Researcher: How does a small protein grip an exposed strand edge flanked by greasy helices, where backbone groups need hydrogen bonds and side chains need cover from water? That is the problem at this site on hydroxysteroid 17-beta dehydrogenase 6, from Theria.

The target sequence is: MLLYLAALVGLYYLVRWYRERQVVSHLHDTYIFITGCDSGFGNLLARQLDMRGLRVLAACLTEEGAEKLRKRASERLETVILDVTQTESIAAATEWVKERVGDRGLWGLVNNAGISPRITLSEWQKTEDFVNIFKVNLIGMTEVTLNMLPLVRKARGRIVNVASVMGRVAMSPASYSCSKYGVEAFSDVLR

The starting minibinder, 64 residues long, is: MPIFNLIEADSPELARAFVRAVREILGDPSLETEIIGVVRNREEDREIAEAYRDEGVEVIYVDD

Computed backbone of the complex, before any changes:
């Protein structure tokens, strides 16, 4: 009986050890594509996942935003320029992602729709204006999703869409907490 | 494959409008989609949380 129990305990720790090594090794082959990484939630999430060892593919609207992100990230993090309102931009970014993920596919797609009015200090902007901007961004997010969906299915991955009022969320505890929720959505990988 | 939609608004009117916009644009029944309302503060943003719940949307709270 004592030998039998010792064997079971030994087997448990061997299996646990093996699983832990596989999880760590797998992280460096796990690709996440995040849109809207110039600032706010997308920027924070990209840096958080990169710090955990994932392969972050970060889409930025501007080269200035992309450069700023790369300066605060590891060499694993790569950037691409993407305007989600332009079909050709989405198609080019899709090919760029496809080249990098290969047969592994895309474990995560994060569509981050930044609702940043041109005038963030305008106290008189109507709810209708915010809703219209949000709808345009949602249409672009749908097109990105449809282009990336085969890659996400290949990896049996997940899709997270984020929509928030950018001007205040990007610098607040809510932006940090939304980033935490995004990390938890990928918790299976991070274990 | 689940698609999670995390929505944060700073008013009850905007919260309702965002939920309805997501359903209008991303409401493909062939996709497994979920909408999650993100609320900053339980007490100060009670009306925002109510707006999400009136729309049938699950609410999560973040630390302020």

Modeller: The structures and every effect on binding are computed, so treat them as plausible estimates rather than measurements. At the start, the binder's first strand pairs with target Ile159, Asn161 and Ala163, while its helix covers the target face around Phe134 and Leu138.

Researcher: What does Met1Pro + Leu6Gln + Leu26Lys do to the binder?

Modeller: It ranks worse than the start and has no reliable placement. Met1 originally rests against target Leu149, Val152 and Ile159, Leu6 pairs with the target strand, and Leu26 meets target Thr142. Lost hydrophobic cover may matter, but the swaps cannot be judged separately.

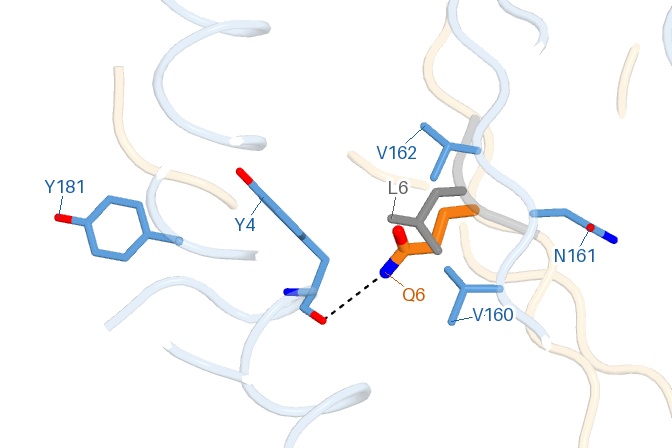
Leu6Gln near target Val160, Asn161 and Val162, with the old side chain gray, the new one orange and target residues blue. Dashes in these pictures mark polar contacts in a single prediction; the text goes by what most predictions agree on, which may be fewer bonds.

Researcher: And Ile25Gln alone?

Modeller: The modelled interface improves, making this the current lead. Just past the binder's helix, Ile25 touches target Lys135, Leu138 and Ile139, whereas Gln25 keeps only Leu138. An amide might suit a partly exposed position, but the contacts do not explain the gain.

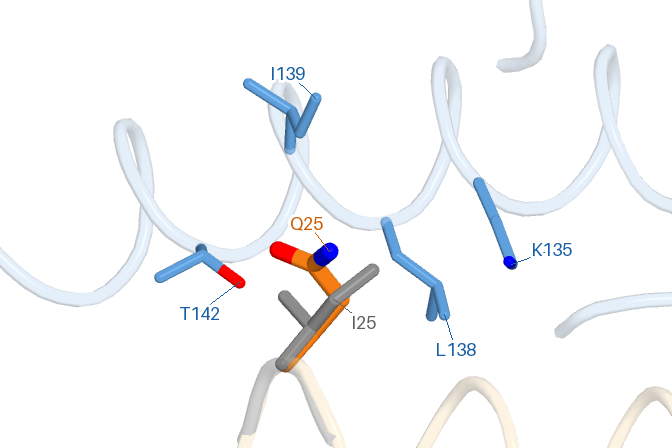
Ile25Gln with target Lys135, Leu138, Ile139 and Thr142.

Researcher: What about Asn5Ile + Ile7Val + Glu8Ile in the first strand?

Modeller: That ranks far worse, with no dependable pose. In the lead, Asn5 and Glu8 hydrogen-bond to target Asn161 and Ser164, and Ile7 meets target Phe134. Isoleucine side chains cannot hydrogen-bond and valine has less reach, either of which could contribute.

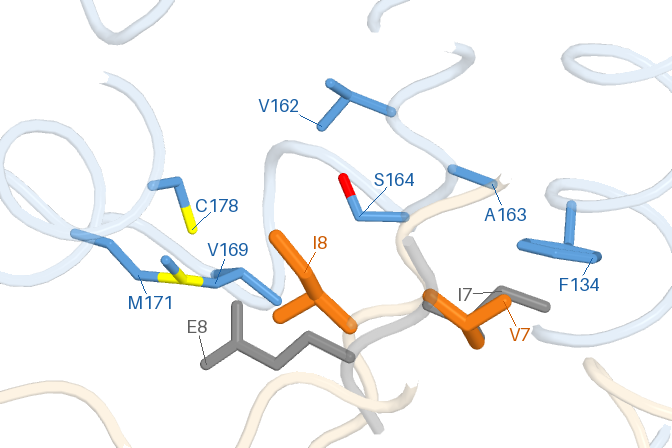
Glu8Ile and Ile7Val near target Phe134, Ala163 and Ser164.

Researcher: How does Phe4Lys + Glu8Gln + Phe18Trp + Ile36Phe fare?

Modeller: It is expected to hurt. Lys4 and Gln8 preserve their predecessors' contacts. In the helix, Trp18 keeps target Phe134 and trades Val131 for Leu138, Ala163 and Val165, while position 36 loses a faint touch on target Tyr181. The binder shifts, separating Met1 from target Leu149 and Ala21 from target Phe134, so the larger ring may gain contacts at others' expense.

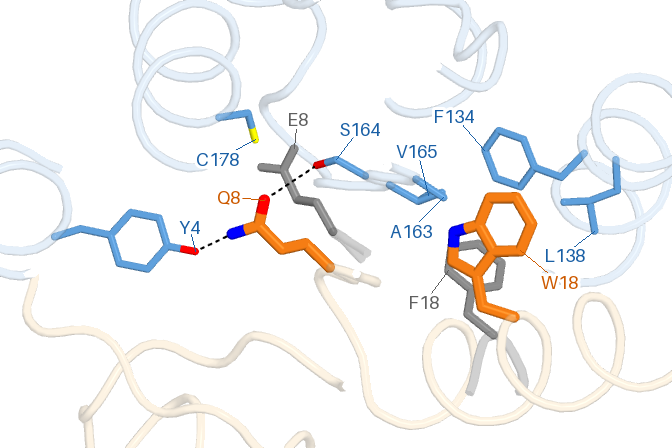
Glu8Gln and Phe18Trp with target Phe134, Leu138, Ser164 and Val165.

Researcher: Take Leu6Asn + Asp10Thr + Glu13Thr.

Modeller: The modelled interface deteriorates sharply, and the placement becomes uncertain. The lead has Leu6 against target Val160, loop residue Asp10 against target Val165, and helix residue Glu13 hydrogen-bonded to target Thr127. Asparagine is a poor strand former and a poor partner for valine, though it is only one suspect.

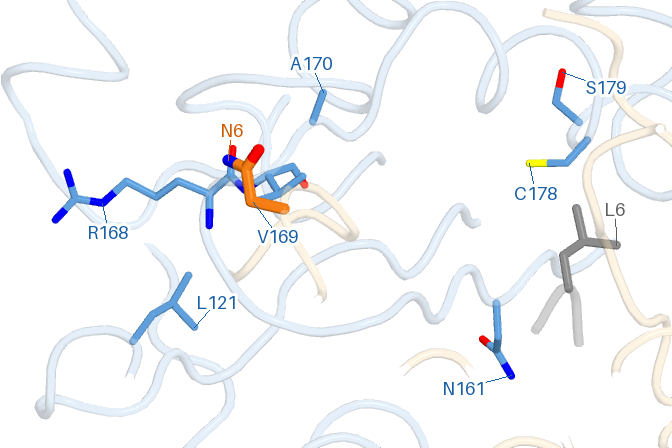
Leu6Asn, laid onto the earlier design's pose, near target Asn161, Val169 and Cys178.

Researcher: And Glu13Ile + Glu24Gln + Leu26Lys + Arg40Val?

Modeller: Far worse, with no trustworthy docking. Ile13 cannot keep the side-chain hydrogen bond to target Thr127, and neutral Gln24 cannot replace the salt bridge to target Lys135. Loop residues Leu26 and Arg40 only graze the target in the lead, so the glutamates seem the likelier losses.

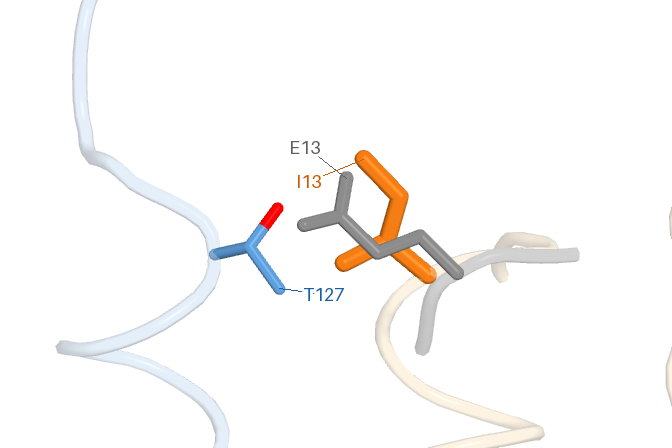
Glu13Ile, laid onto the earlier design's pose, beside target Thr127.

Researcher: What happens with Ile3Ser + Phe4Tyr + Leu14His + Arg40Gln?

Modeller: It is expected to hurt badly, and no clear pose emerges. In the lead, Phe4 pairs through its backbone, Ile3 covers target Ile159, and the binder's Leu14 covers target Thr127 and Phe130. Making both of those covering residues polar plausibly weakens the modelled packing on strand and helix together.

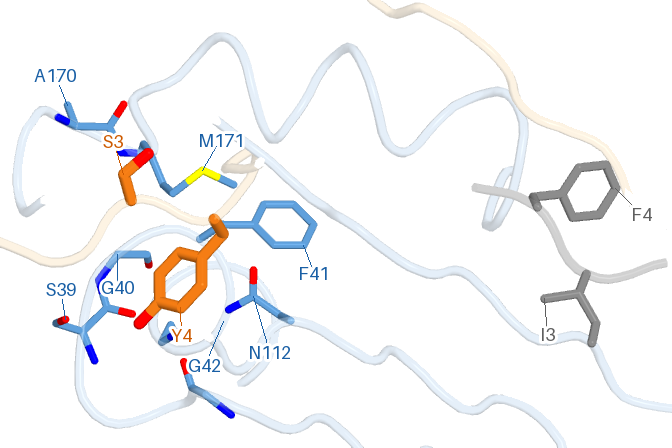
Phe4Tyr and Ile3Ser, laid onto the earlier design's pose, near target Phe41, Asn112 and Met171.

Researcher: What of Ile3Leu + Phe18Gly + Ile60Ser + Val62Ile?

Modeller: It ranks worse, and the pose moves. Leu3 still meets target Ile159, but Gly18 has no side chain to cover target Val131 and Phe134, and glycine tends to loosen helices. Near the binder's C-terminus, position 60 lets go of target Tyr181, and position 62 of target Ala174 and Ser177. New contacts elsewhere apparently fail to compensate.

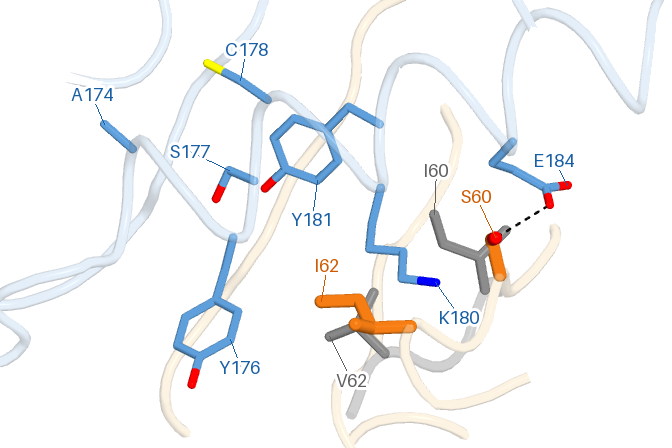
Val62Ile and Ile60Ser with target Ala174, Ser177 and Tyr181.

Researcher: How about Ile3Val + Glu8Trp + Val22Trp + Arg40Glu?

Modeller: The modelled interface deteriorates, leaving the binder's position unresolved. Tryptophans replace Glu8, which bonds to target Ser164, and Val22, which sits against target Phe134 and Leu138. Crowding is a possible cause, but the trimmed residue 3 and the reversed charge at 40 are not separately tested.

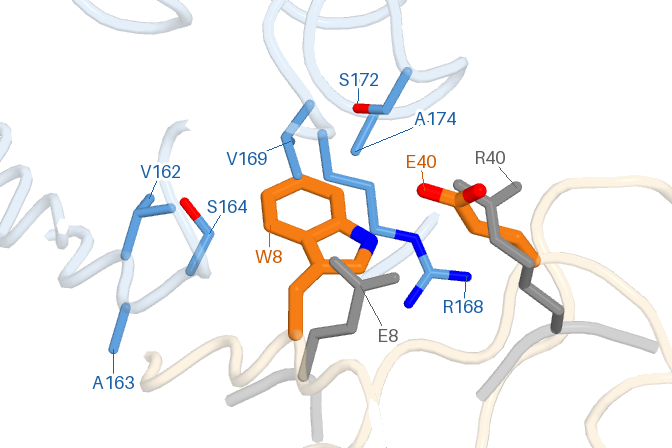
Glu8Trp and Arg40Glu near target Ser164, Arg168 and Ser172.

Researcher: And Ile7Lys + Glu58Gln + Ile60Leu?

Modeller: This ranks far worse and lacks a credible pose. Lys7 puts a charge where isoleucine meets target Phe134, which could be costly to bury. In the lead, Ile60 leans on target Tyr181 and Glu58 brushes it, so those milder swaps may also count.

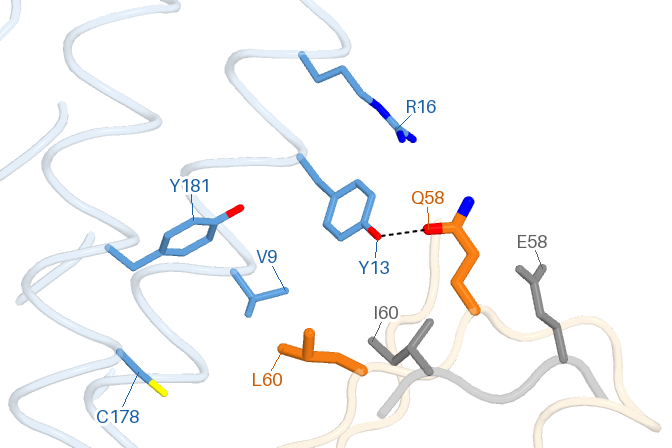
Ile60Leu and Glu58Gln near target Val9, Tyr13 and Tyr181.

Researcher: What does Phe4Met + Ala21Glu + Leu26Arg do?

Modeller: It is expected to help, and becomes the current lead, with Gln25 retained. Met4 keeps the strand pairing and adds contact with target Val160. Glu21 keeps alanine's contacts with target Phe134 and Lys135, reaches Val131, and forms a salt bridge with Lys135. Arg26 has no stable partner, and the pose shifts, taking Met1 off target Leu149. Glutamate suits a lysine beside a greasy patch, offering both carbon chain and charge, but the credit belongs to the set.

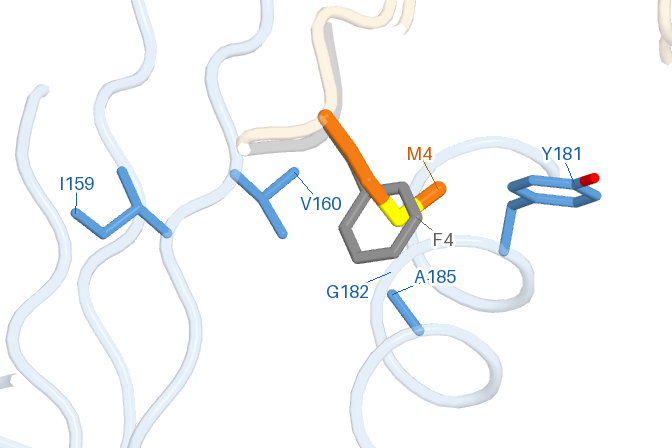
Phe4Met with target Ile159, Val160 and Tyr181.

Researcher: What about Ile3Val + Leu6Ile + Ile7Leu + Val62Ser?

Modeller: The modelled interface improves, and all four swaps enter the current lead. Val3 stays on target Ile159. Ile6 keeps its backbone bonds and target Val160, exchanging Val162 for Gly10. Leu7 settles against target Phe134, which Ile7 only skims in the previous lead. Ser62 goes from a faint touch on target Ser177 to contact with Ala6 and Val9 in the target's N-terminal helix.

Met1 also regains target Leu149 and Gln25 reaches target Thr142, although Phe18 loses target Val131. The strand stays hydrophobic while changing shape, which may refine the fit, but no swap is isolated.

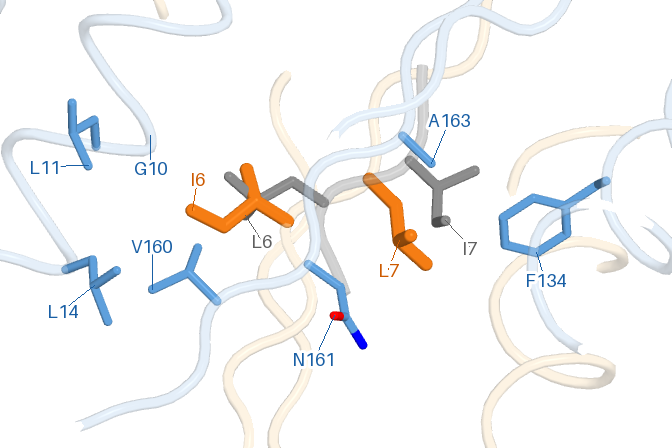
Leu6Ile and Ile7Leu with target Gly10, Phe134 and Val160.

Researcher: How does Met4Asn + Val22Gln + Ser30Asn + Ile60Val compare?

Modeller: Far worse, with a shifted pose. Asn4 keeps the backbone bonds but loses methionine's contacts with target Leu14 and Trp17. Gln22 loosens from target Phe134, loop residue Asn30 loses serine's hydrogen bond to target Arg153, and position 60 leaves target Val9 and Tyr13 for Tyr181. Strand pairing alone seems insufficient.

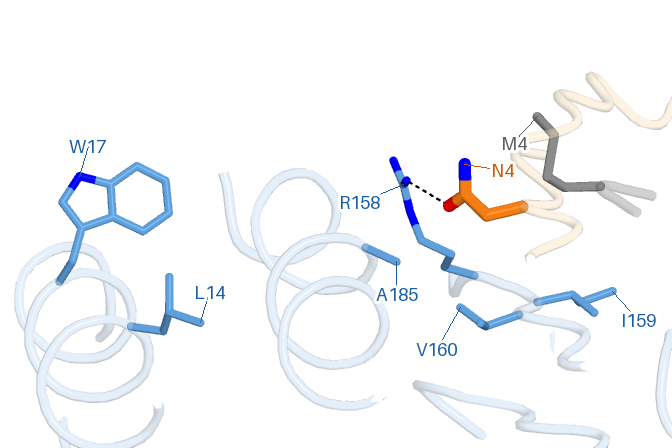
Met4Asn with target Leu14, Trp17 and Val160.

Researcher: And Ile60Asn by itself?

Modeller: That single swap is expected to hurt greatly. From the binder's third strand, Ile60 nestles against target Val9 and Tyr13, whereas Asn60 merely skims Tyr13 and Tyr181. Leu7 also loses target Phe134, and Gln25 loses target Thr142. I infer that this branched hydrophobic side chain helps seat the whole binder.

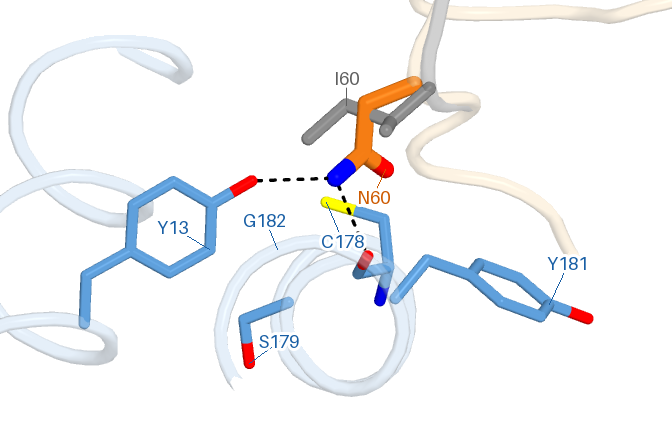
Ile60Asn, with the old binder laid onto the new pose, near target Tyr13 and Tyr181.

Researcher: What does Asn5Phe do alone?

Modeller: It ranks worse. The ring touches target Leu138 and Asn161 but gives up the hydrogen bond to Asn161. The binder moves, breaking Gln25's contact with target Thr142 and Arg40's bond to the target Val165 backbone. A small polar partner probably suits Asn161 better than added bulk.

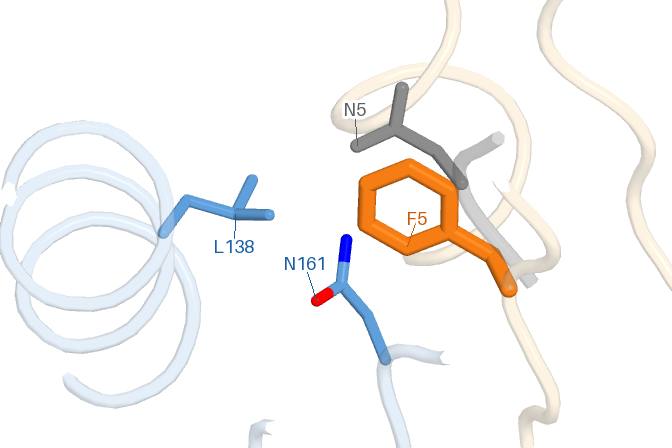
Asn5Phe with target Leu138 and Asn161.

Researcher: And Glu8Met + Val22Phe + Asp64Ile?

Modeller: The modelled interface deteriorates severely. Met8 loses the hydrogen bonds to target Ser164 and the Val165 backbone. Phe22 spreads from target Phe134 onto Leu138 and Ala163, and terminal residue 64 loses a slight touch on target Tyr181. As the pose shifts, Leu7 leaves target Phe134 and Phe18 leaves target Ile115, suggesting that the new ring may displace its neighbours.

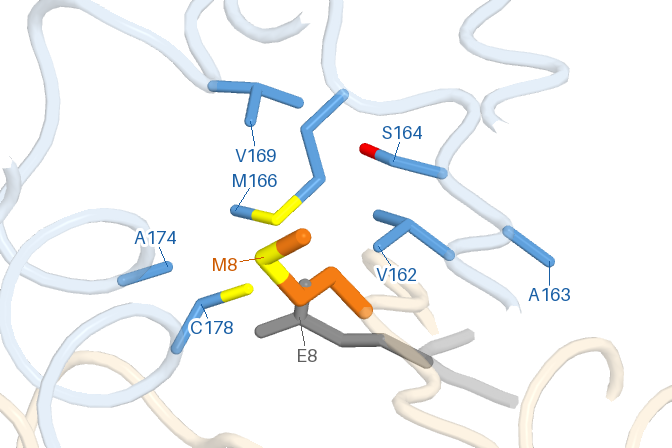
Glu8Met near target Ala163, Ser164 and Ala174.

Researcher: Which design comes out best overall?

Modeller: The one carrying Ile3Val + Phe4Met + Leu6Ile + Ile7Leu + Ala21Glu + Ile25Gln + Leu26Arg + Val62Ser. It ranks far better than the start, and its interface is predicted with confidence.

Its sequence is: MPVMNILEADSPELARAFVREVREQRGDPSLETEIIGVVRNREEDREIAEAYRDEGVEVIYSDD

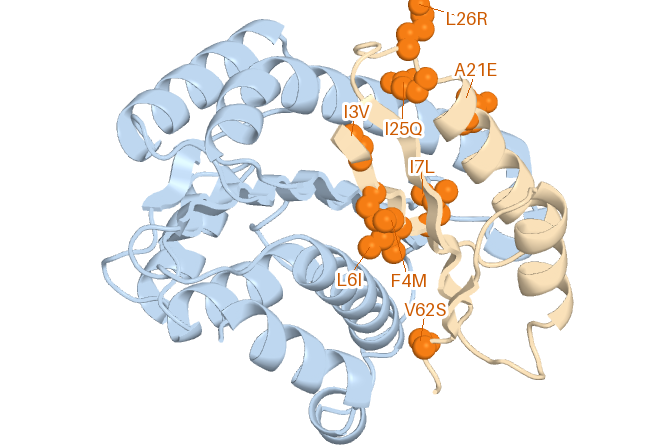
The whole final complex, target pale blue and binder pale orange, with side chains that differ from the start as orange spheres.

Researcher: So what does this target want from a binder?

Modeller: The predictions favor a strand that pairs through binder positions 4, 6 and 8 with target Ile159 to Val165, with hydrophobic side chains at 1, 3, 4, 6 and 7. The binder's helix supplies Leu14 for target Phe130, and Phe18 and Val22 for target Phe134. Binder Ile60 covers Val9 and Tyr13 on the target's N-terminal helix, with a small serine at 62 alongside.

They also favor polar residues with specific partners: binder Asn5 for target Asn161, Glu8 for Ser164, Glu13 for Thr127, Glu21 for Lys135 and Gln25 for Thr142.

Avoid polar replacements at the hydrophobic anchors, greasy replacements for the hydrogen-bonding residues, and larger rings at 18 or 22. Only the preferences at 5, 25 and 60 rest on single swaps; the others are inferred from contacts and combined changes.